An arginine on a loop of the target, a DUF1569 domain-containing protein from Bacteroidota, marked the binding site by pairing with acidic side chains on the second helix of a 66-residue minibinder. The binder's third helix and tail lay among the target's nonpolar residues and histidines. All structures and changes in binding described here were predicted, and none was measured.

Target sequence: MERKDLYDEATFEEIVARIHQLTAASTPEWGQMSVAQMLAHAAEVQDVMNGKPLKGTPFLFRLIGPLIKRLVVDTKPYKRNLRTHPQYKMTDSEDFETQKDRLSDSIRSFRALGKSELKHPIFGRLSAEERGWAAFKHLNHHLSQFGV

Starting binder: LHRLIARFLIRYVKREIAKNKAKGKGSEQRTRISVAEALLLELQDAYENGDNPLELVALFFFGVAD

Each round began from the template, the best design up to that point.

Round 1 made A58I in the binder's third helix, which scored far below the template. Alanine had rested against target I68 and F123. Isoleucine also reached target L71, but its binder neighbours L56 and V57 lost contacts, suggesting that the branched side chain crowded the helix.

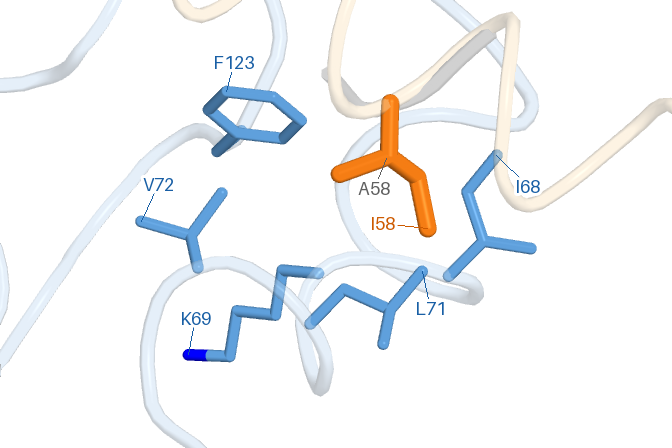
A58I near target I68, L71 and F123, with the old side chain gray, the new one orange and target residues blue. Each close-up shows one of several predicted models, with close polar atoms joined by dashes; the discussion ignores those that don't recur across predictions.

In round 2, the tail mutation G63T was predicted to diminish binding greatly. The glycine backbone had hydrogen-bonded to target H41 and H138. Threonine exchanged the H138 bond for one to target T84, and binder F62 lost target Y78 and H138. There was probably little room for a side chain.

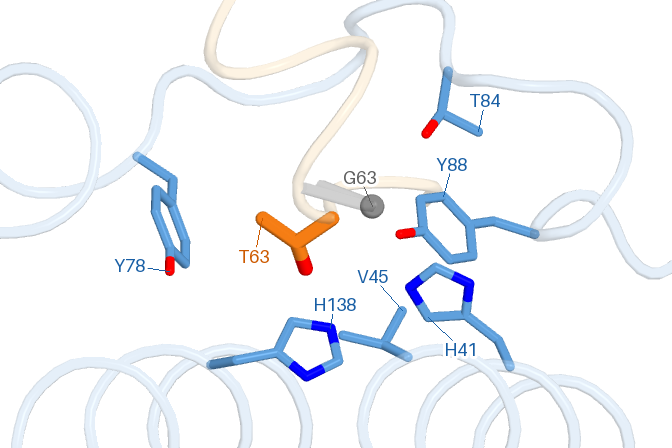
G63T among target H41, Y78, T84 and H138.

Round 3 paired F60Q in the third helix with A65I in the tail, and the predicted effect was strongly negative. Glutamine kept the backbone bonds to target T84 and H85 but lost the ring's contact with target R83. Isoleucine reached target M33 and H41 while losing a backbone bond to H142. Either mutation could have been responsible.

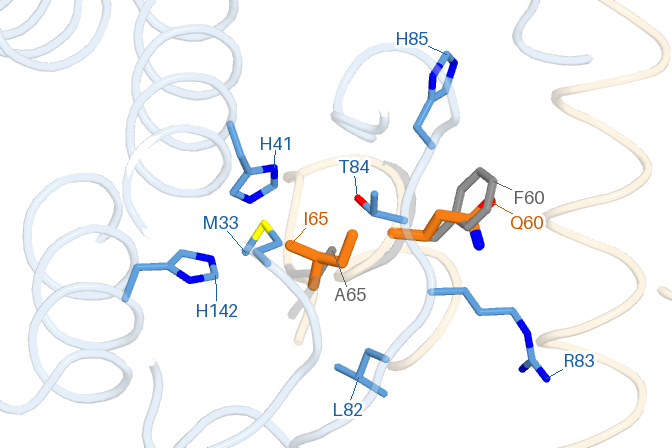
F60Q and A65I with target M33, H41, R83, T84 and H85.

With L56V in round 4, predicted binding was essentially unchanged, and the template stayed. The shorter side chain on the third helix no longer reached target L82, so that contact appeared dispensable.

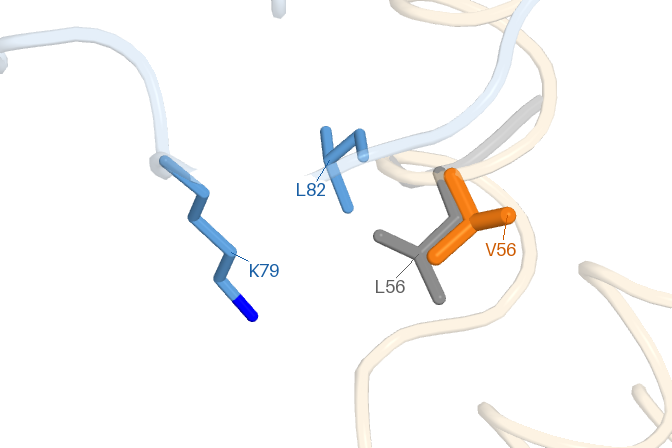
L56V beside target K79 and L82.

Round 5 placed D66N at the tip of the tail and was predicted to boost binding. Aspartate had hydrogen-bonded to target W30 and H141, among others. Asparagine gave those up but formed a backbone bond with target L82, while binder V64 settled against target L82 and H141. Removing the negative charge may have let the tail sit more comfortably. D66N entered the template.

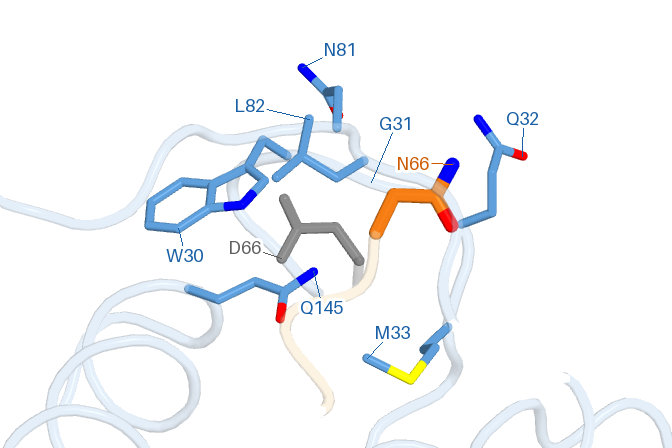
D66N with target W30, Q32, N81, L82 and Q145.

A65G, next door in round 6, outperformed the template in silico and was carried forward. Alanine's contact with target T84 gave way to a backbone hydrogen bond to target H41, and the binder's V64 backbone bonded to target H142. Glycine's flexibility plausibly helped the tail turn toward these histidines.

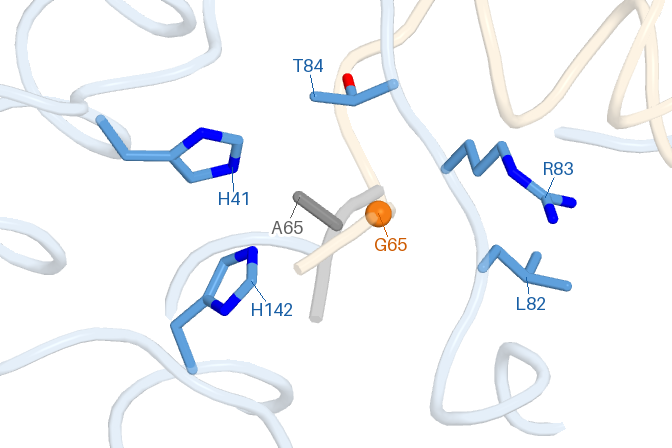
A65G near target H41, T84 and H142.

Round 7 combined Q29V and L41V in the second helix and scored below the template. Position 29 had no lasting target contact before or after, and position 41 still touched target R83. The contacts did not explain the loss, though valine generally suits helices poorly.

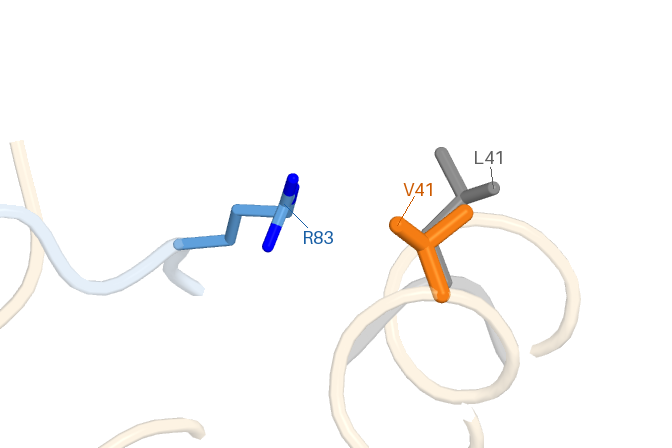
L41V beside target R83.

Predicted binding was sharply reduced by E42Y in round 8. This second-helix glutamate had formed a salt bridge with target R83 and a hydrogen bond to its backbone. Tyrosine lay against target L82 and R83 but made neither bond, and binder D51 lost its salt bridge to target K79. A bulky ring seemed a poor substitute for the charge pair.

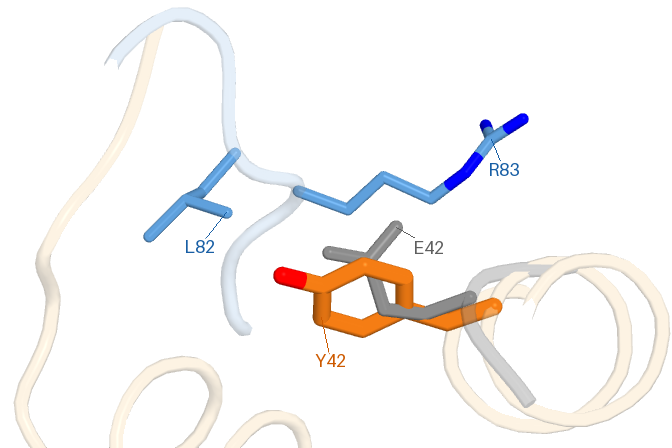
E42Y against target L82 and R83.

Round 9 tried Y12W in the first helix, which scored about level with the template and was not kept. Both rings covered target P58, L60 and F61, so tyrosine's lost hydrogen bond to the L60 backbone appeared inessential.

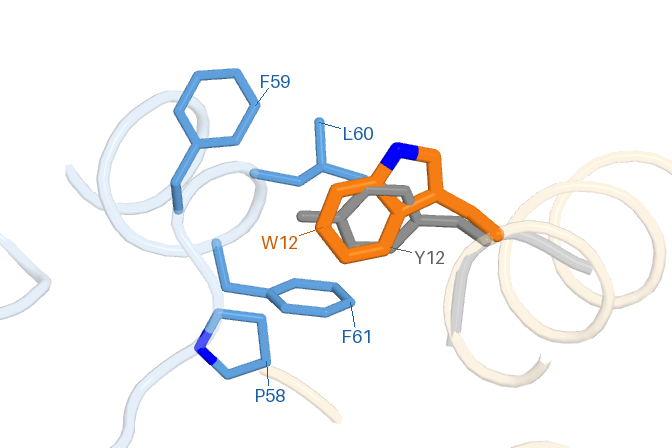
Y12W with target P58, F59, L60 and F61.

For L54M in round 10, the predicted effect was neutral, and leucine remained. Methionine kept this third-helix position on target I68 and extended to I64, without evident benefit from the extra nonpolar contact.

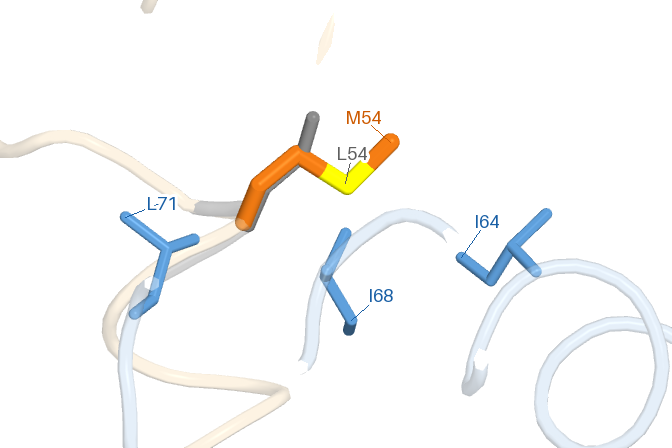
L54M near target I64, I68 and L71.

V57L, on the same helix in round 11, underperformed in silico. Valine had touched target F61 and I68, whereas leucine met only F61, and binder E42, D51 and V64 lost polar contacts. The longer side chain may have shifted the binder's seating.

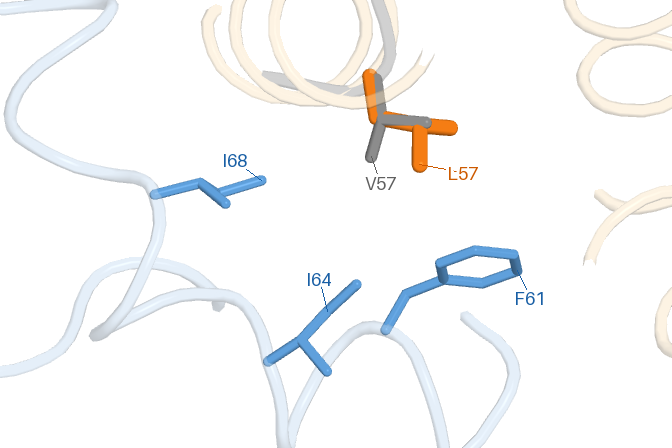
V57L with target F61, I64 and I68.

Round 12 introduced N66K, leaving predicted binding about the same and the template as it was. Lysine retained the backbone bond to target L82 and added one to Q32, but sat near the positive target R83, while binder V64 and G65 lost their histidine bonds. Its tolerance suggested that avoiding an acidic side chain here mattered more than having asparagine.

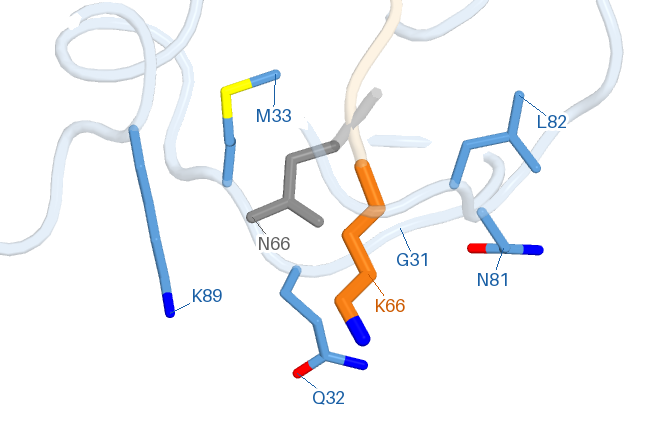
N66K near target Q32, M33, N81 and L82.

In round 13, L56H and F61L in the third helix together scored above the template, and both were adopted. Histidine only grazed target K79 and L82, where leucine had leaned on L82. Binder L61 kept the phenylalanine's contacts with target T57 and I122 and its backbone bond to Y88, but let go of target F61 and H85. A smaller side chain there may have eased the fit, although neither mutation was tested alone.

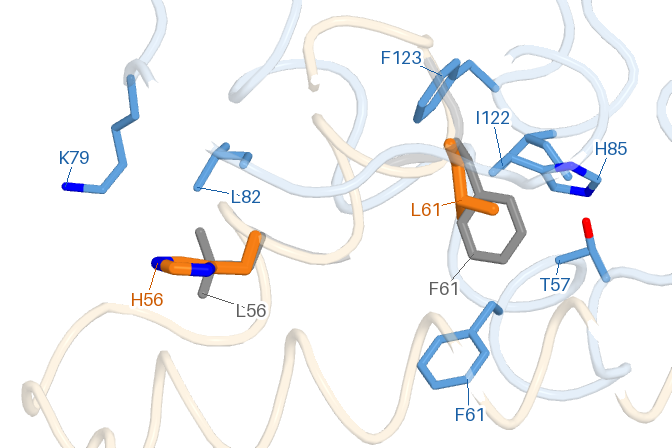
L56H and F61L with target T57, F61, K79, L82, H85 and I122.

Round 14 joined F62W with N66Q, and the predicted effect was negative. At the end of the third helix, phenylalanine had filled a pocket of target M49, V72, Y78, F123, A134 and H138. Tryptophan gained target H120 and a hydrogen bond to Y78 but lost H138, while glutamine lost the backbone bond to target L82. Pocket crowding and a loosened tail were both possible causes.

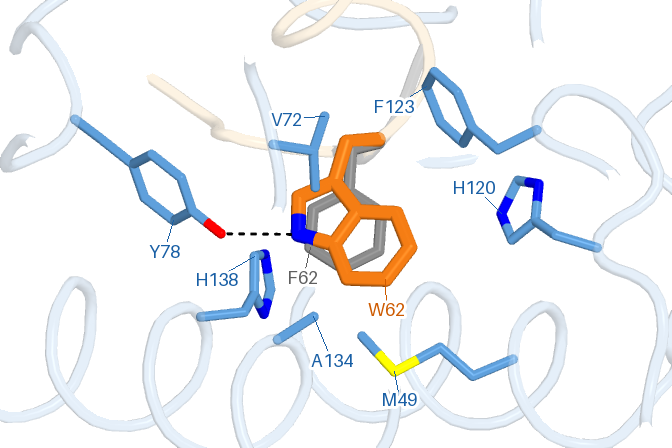
F62W among target M49, V72, Y78, H120, F123 and H138.

The tail mutation V64L in round 15 was predicted to diminish binding. Leucine still met target Y78 and H141, but its backbone bond moved from target H142 to T84, and binder N66 changed partners. The added length apparently rerouted the tail.

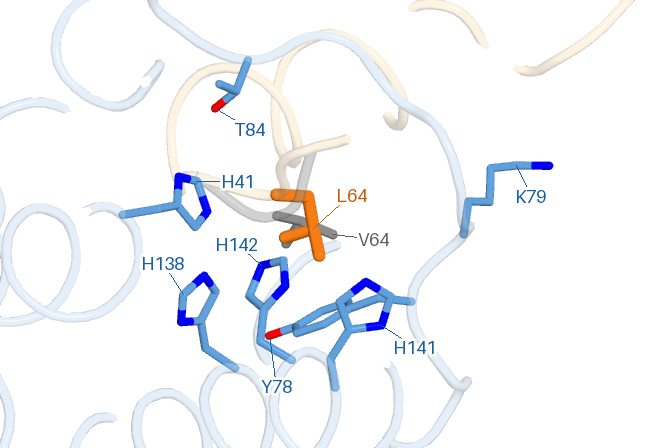
V64L with target Y78, T84, H141 and H142.

Round 16 made G63L and G65V, which underperformed by a wide margin in silico. Leucine pressed against target V45, Y78 and H138, and valine only brushed its surroundings. The glycines' backbone bonds to target H41 and H138 disappeared. As in round 2, bulk seemed to obstruct backbone bonding, though each mutation's share was unknown.

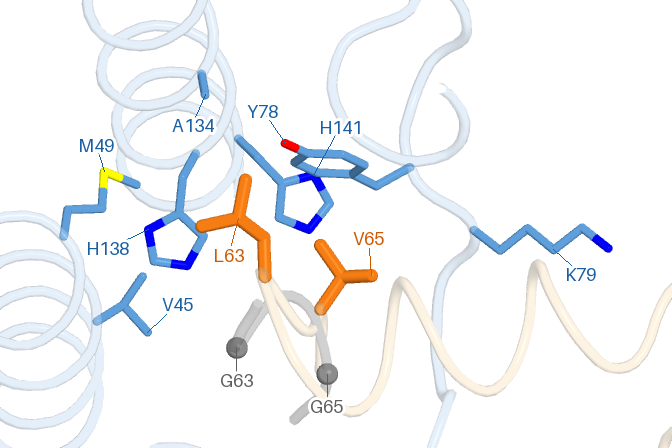
G63L and G65V near target V45, Y78, H138 and H141.

R32P, in the second helix in round 17, scored below the template. Arginine's contact with target G56 vanished, as did that between binder T31 and target K55. Proline lacks a backbone amide hydrogen and may have distorted the helix.

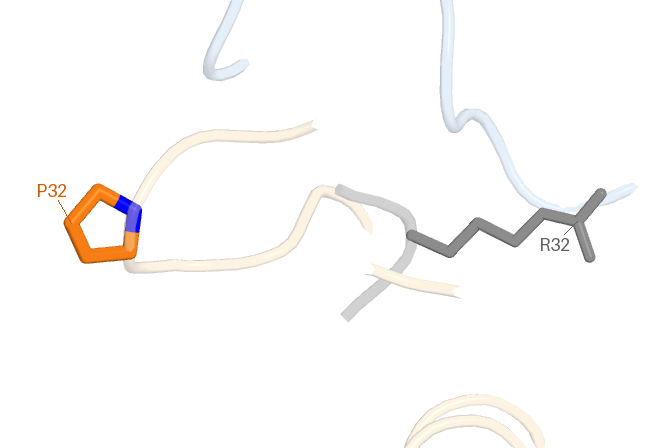
R32P with the old binder laid onto the new pose and no target residue close enough to draw.

Round 18 tested E42A, and predicted binding was reduced. Alanine touched target R83 but could supply neither the salt bridge nor the hydrogen bond. Together with the larger loss for tyrosine, this pointed to the value of the carboxylate.

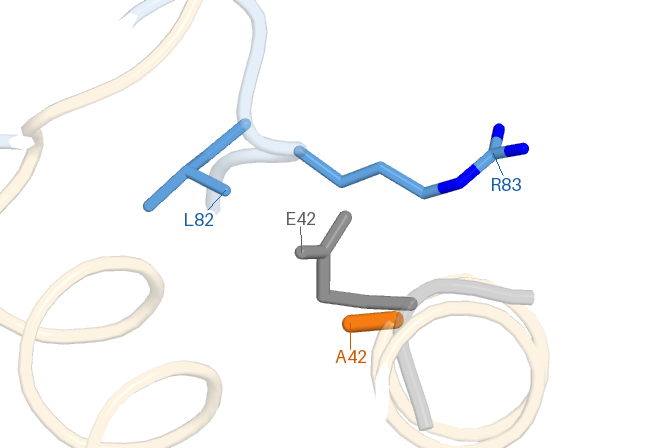
E42A beside target L82 and R83.

L41R in round 19 had no appreciable predicted effect and was not retained. Like leucine, arginine lay along target R83 and bonded to it through the backbone. Its long aliphatic stem may have stood in for leucine despite the like charges.

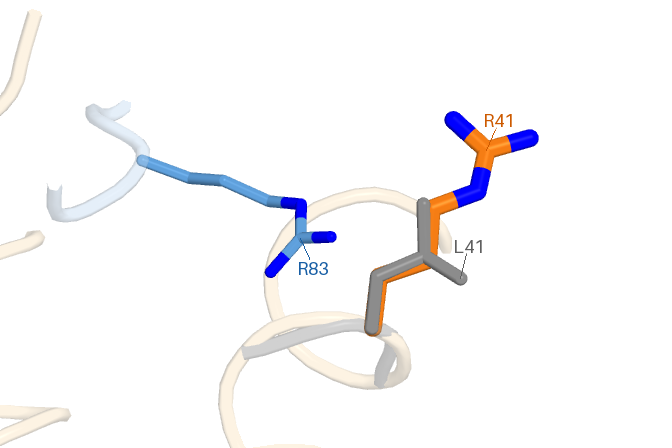
L41R alongside target R83.

The best design was the template from round 13, carrying L56H, F61L, A65G and D66N. It scored far above the starting binder, and its interface was modelled with confidence.

Final binder: LHRLIARFLIRYVKREIAKNKAKGKGSEQRTRISVAEALLLELQDAYENGDNPLEHVALFLFGVGN

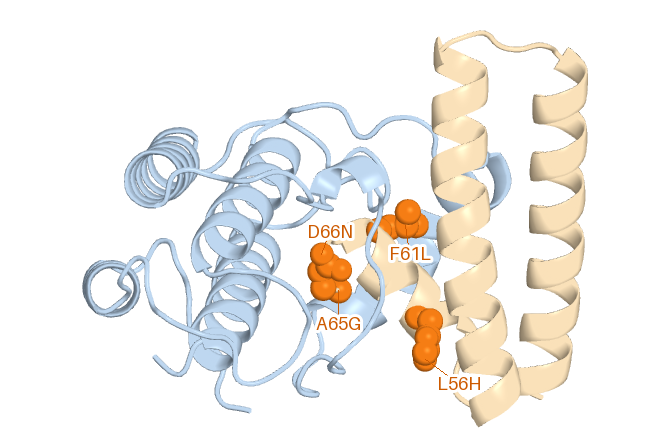
The final complex, with the target pale blue, the binder pale orange and side chains that differ from the start as orange spheres.

The predictions favored a slim binder tail whose backbone could reach target H41, H138 and H142: glycine at 63 and 65, valine at 64, and asparagine or lysine rather than aspartate at 66. On the third helix they favored small A58 and compact V57 against the nonpolar surface around target F61 and I68, along with the pairing of H56 and L61. Binder F60 beside target R83 and binder F62 in its pocket looked worth keeping, though each was changed only in combination. On the second helix, they favored glutamate at 42 to pair with target R83.

Binder position 12 accepted tyrosine or tryptophan, 54 leucine or methionine, and 41 leucine or arginine. The predictions argued against extra bulk at 57, 58, 63 and 64, proline at 32, and removal of the acid at 42.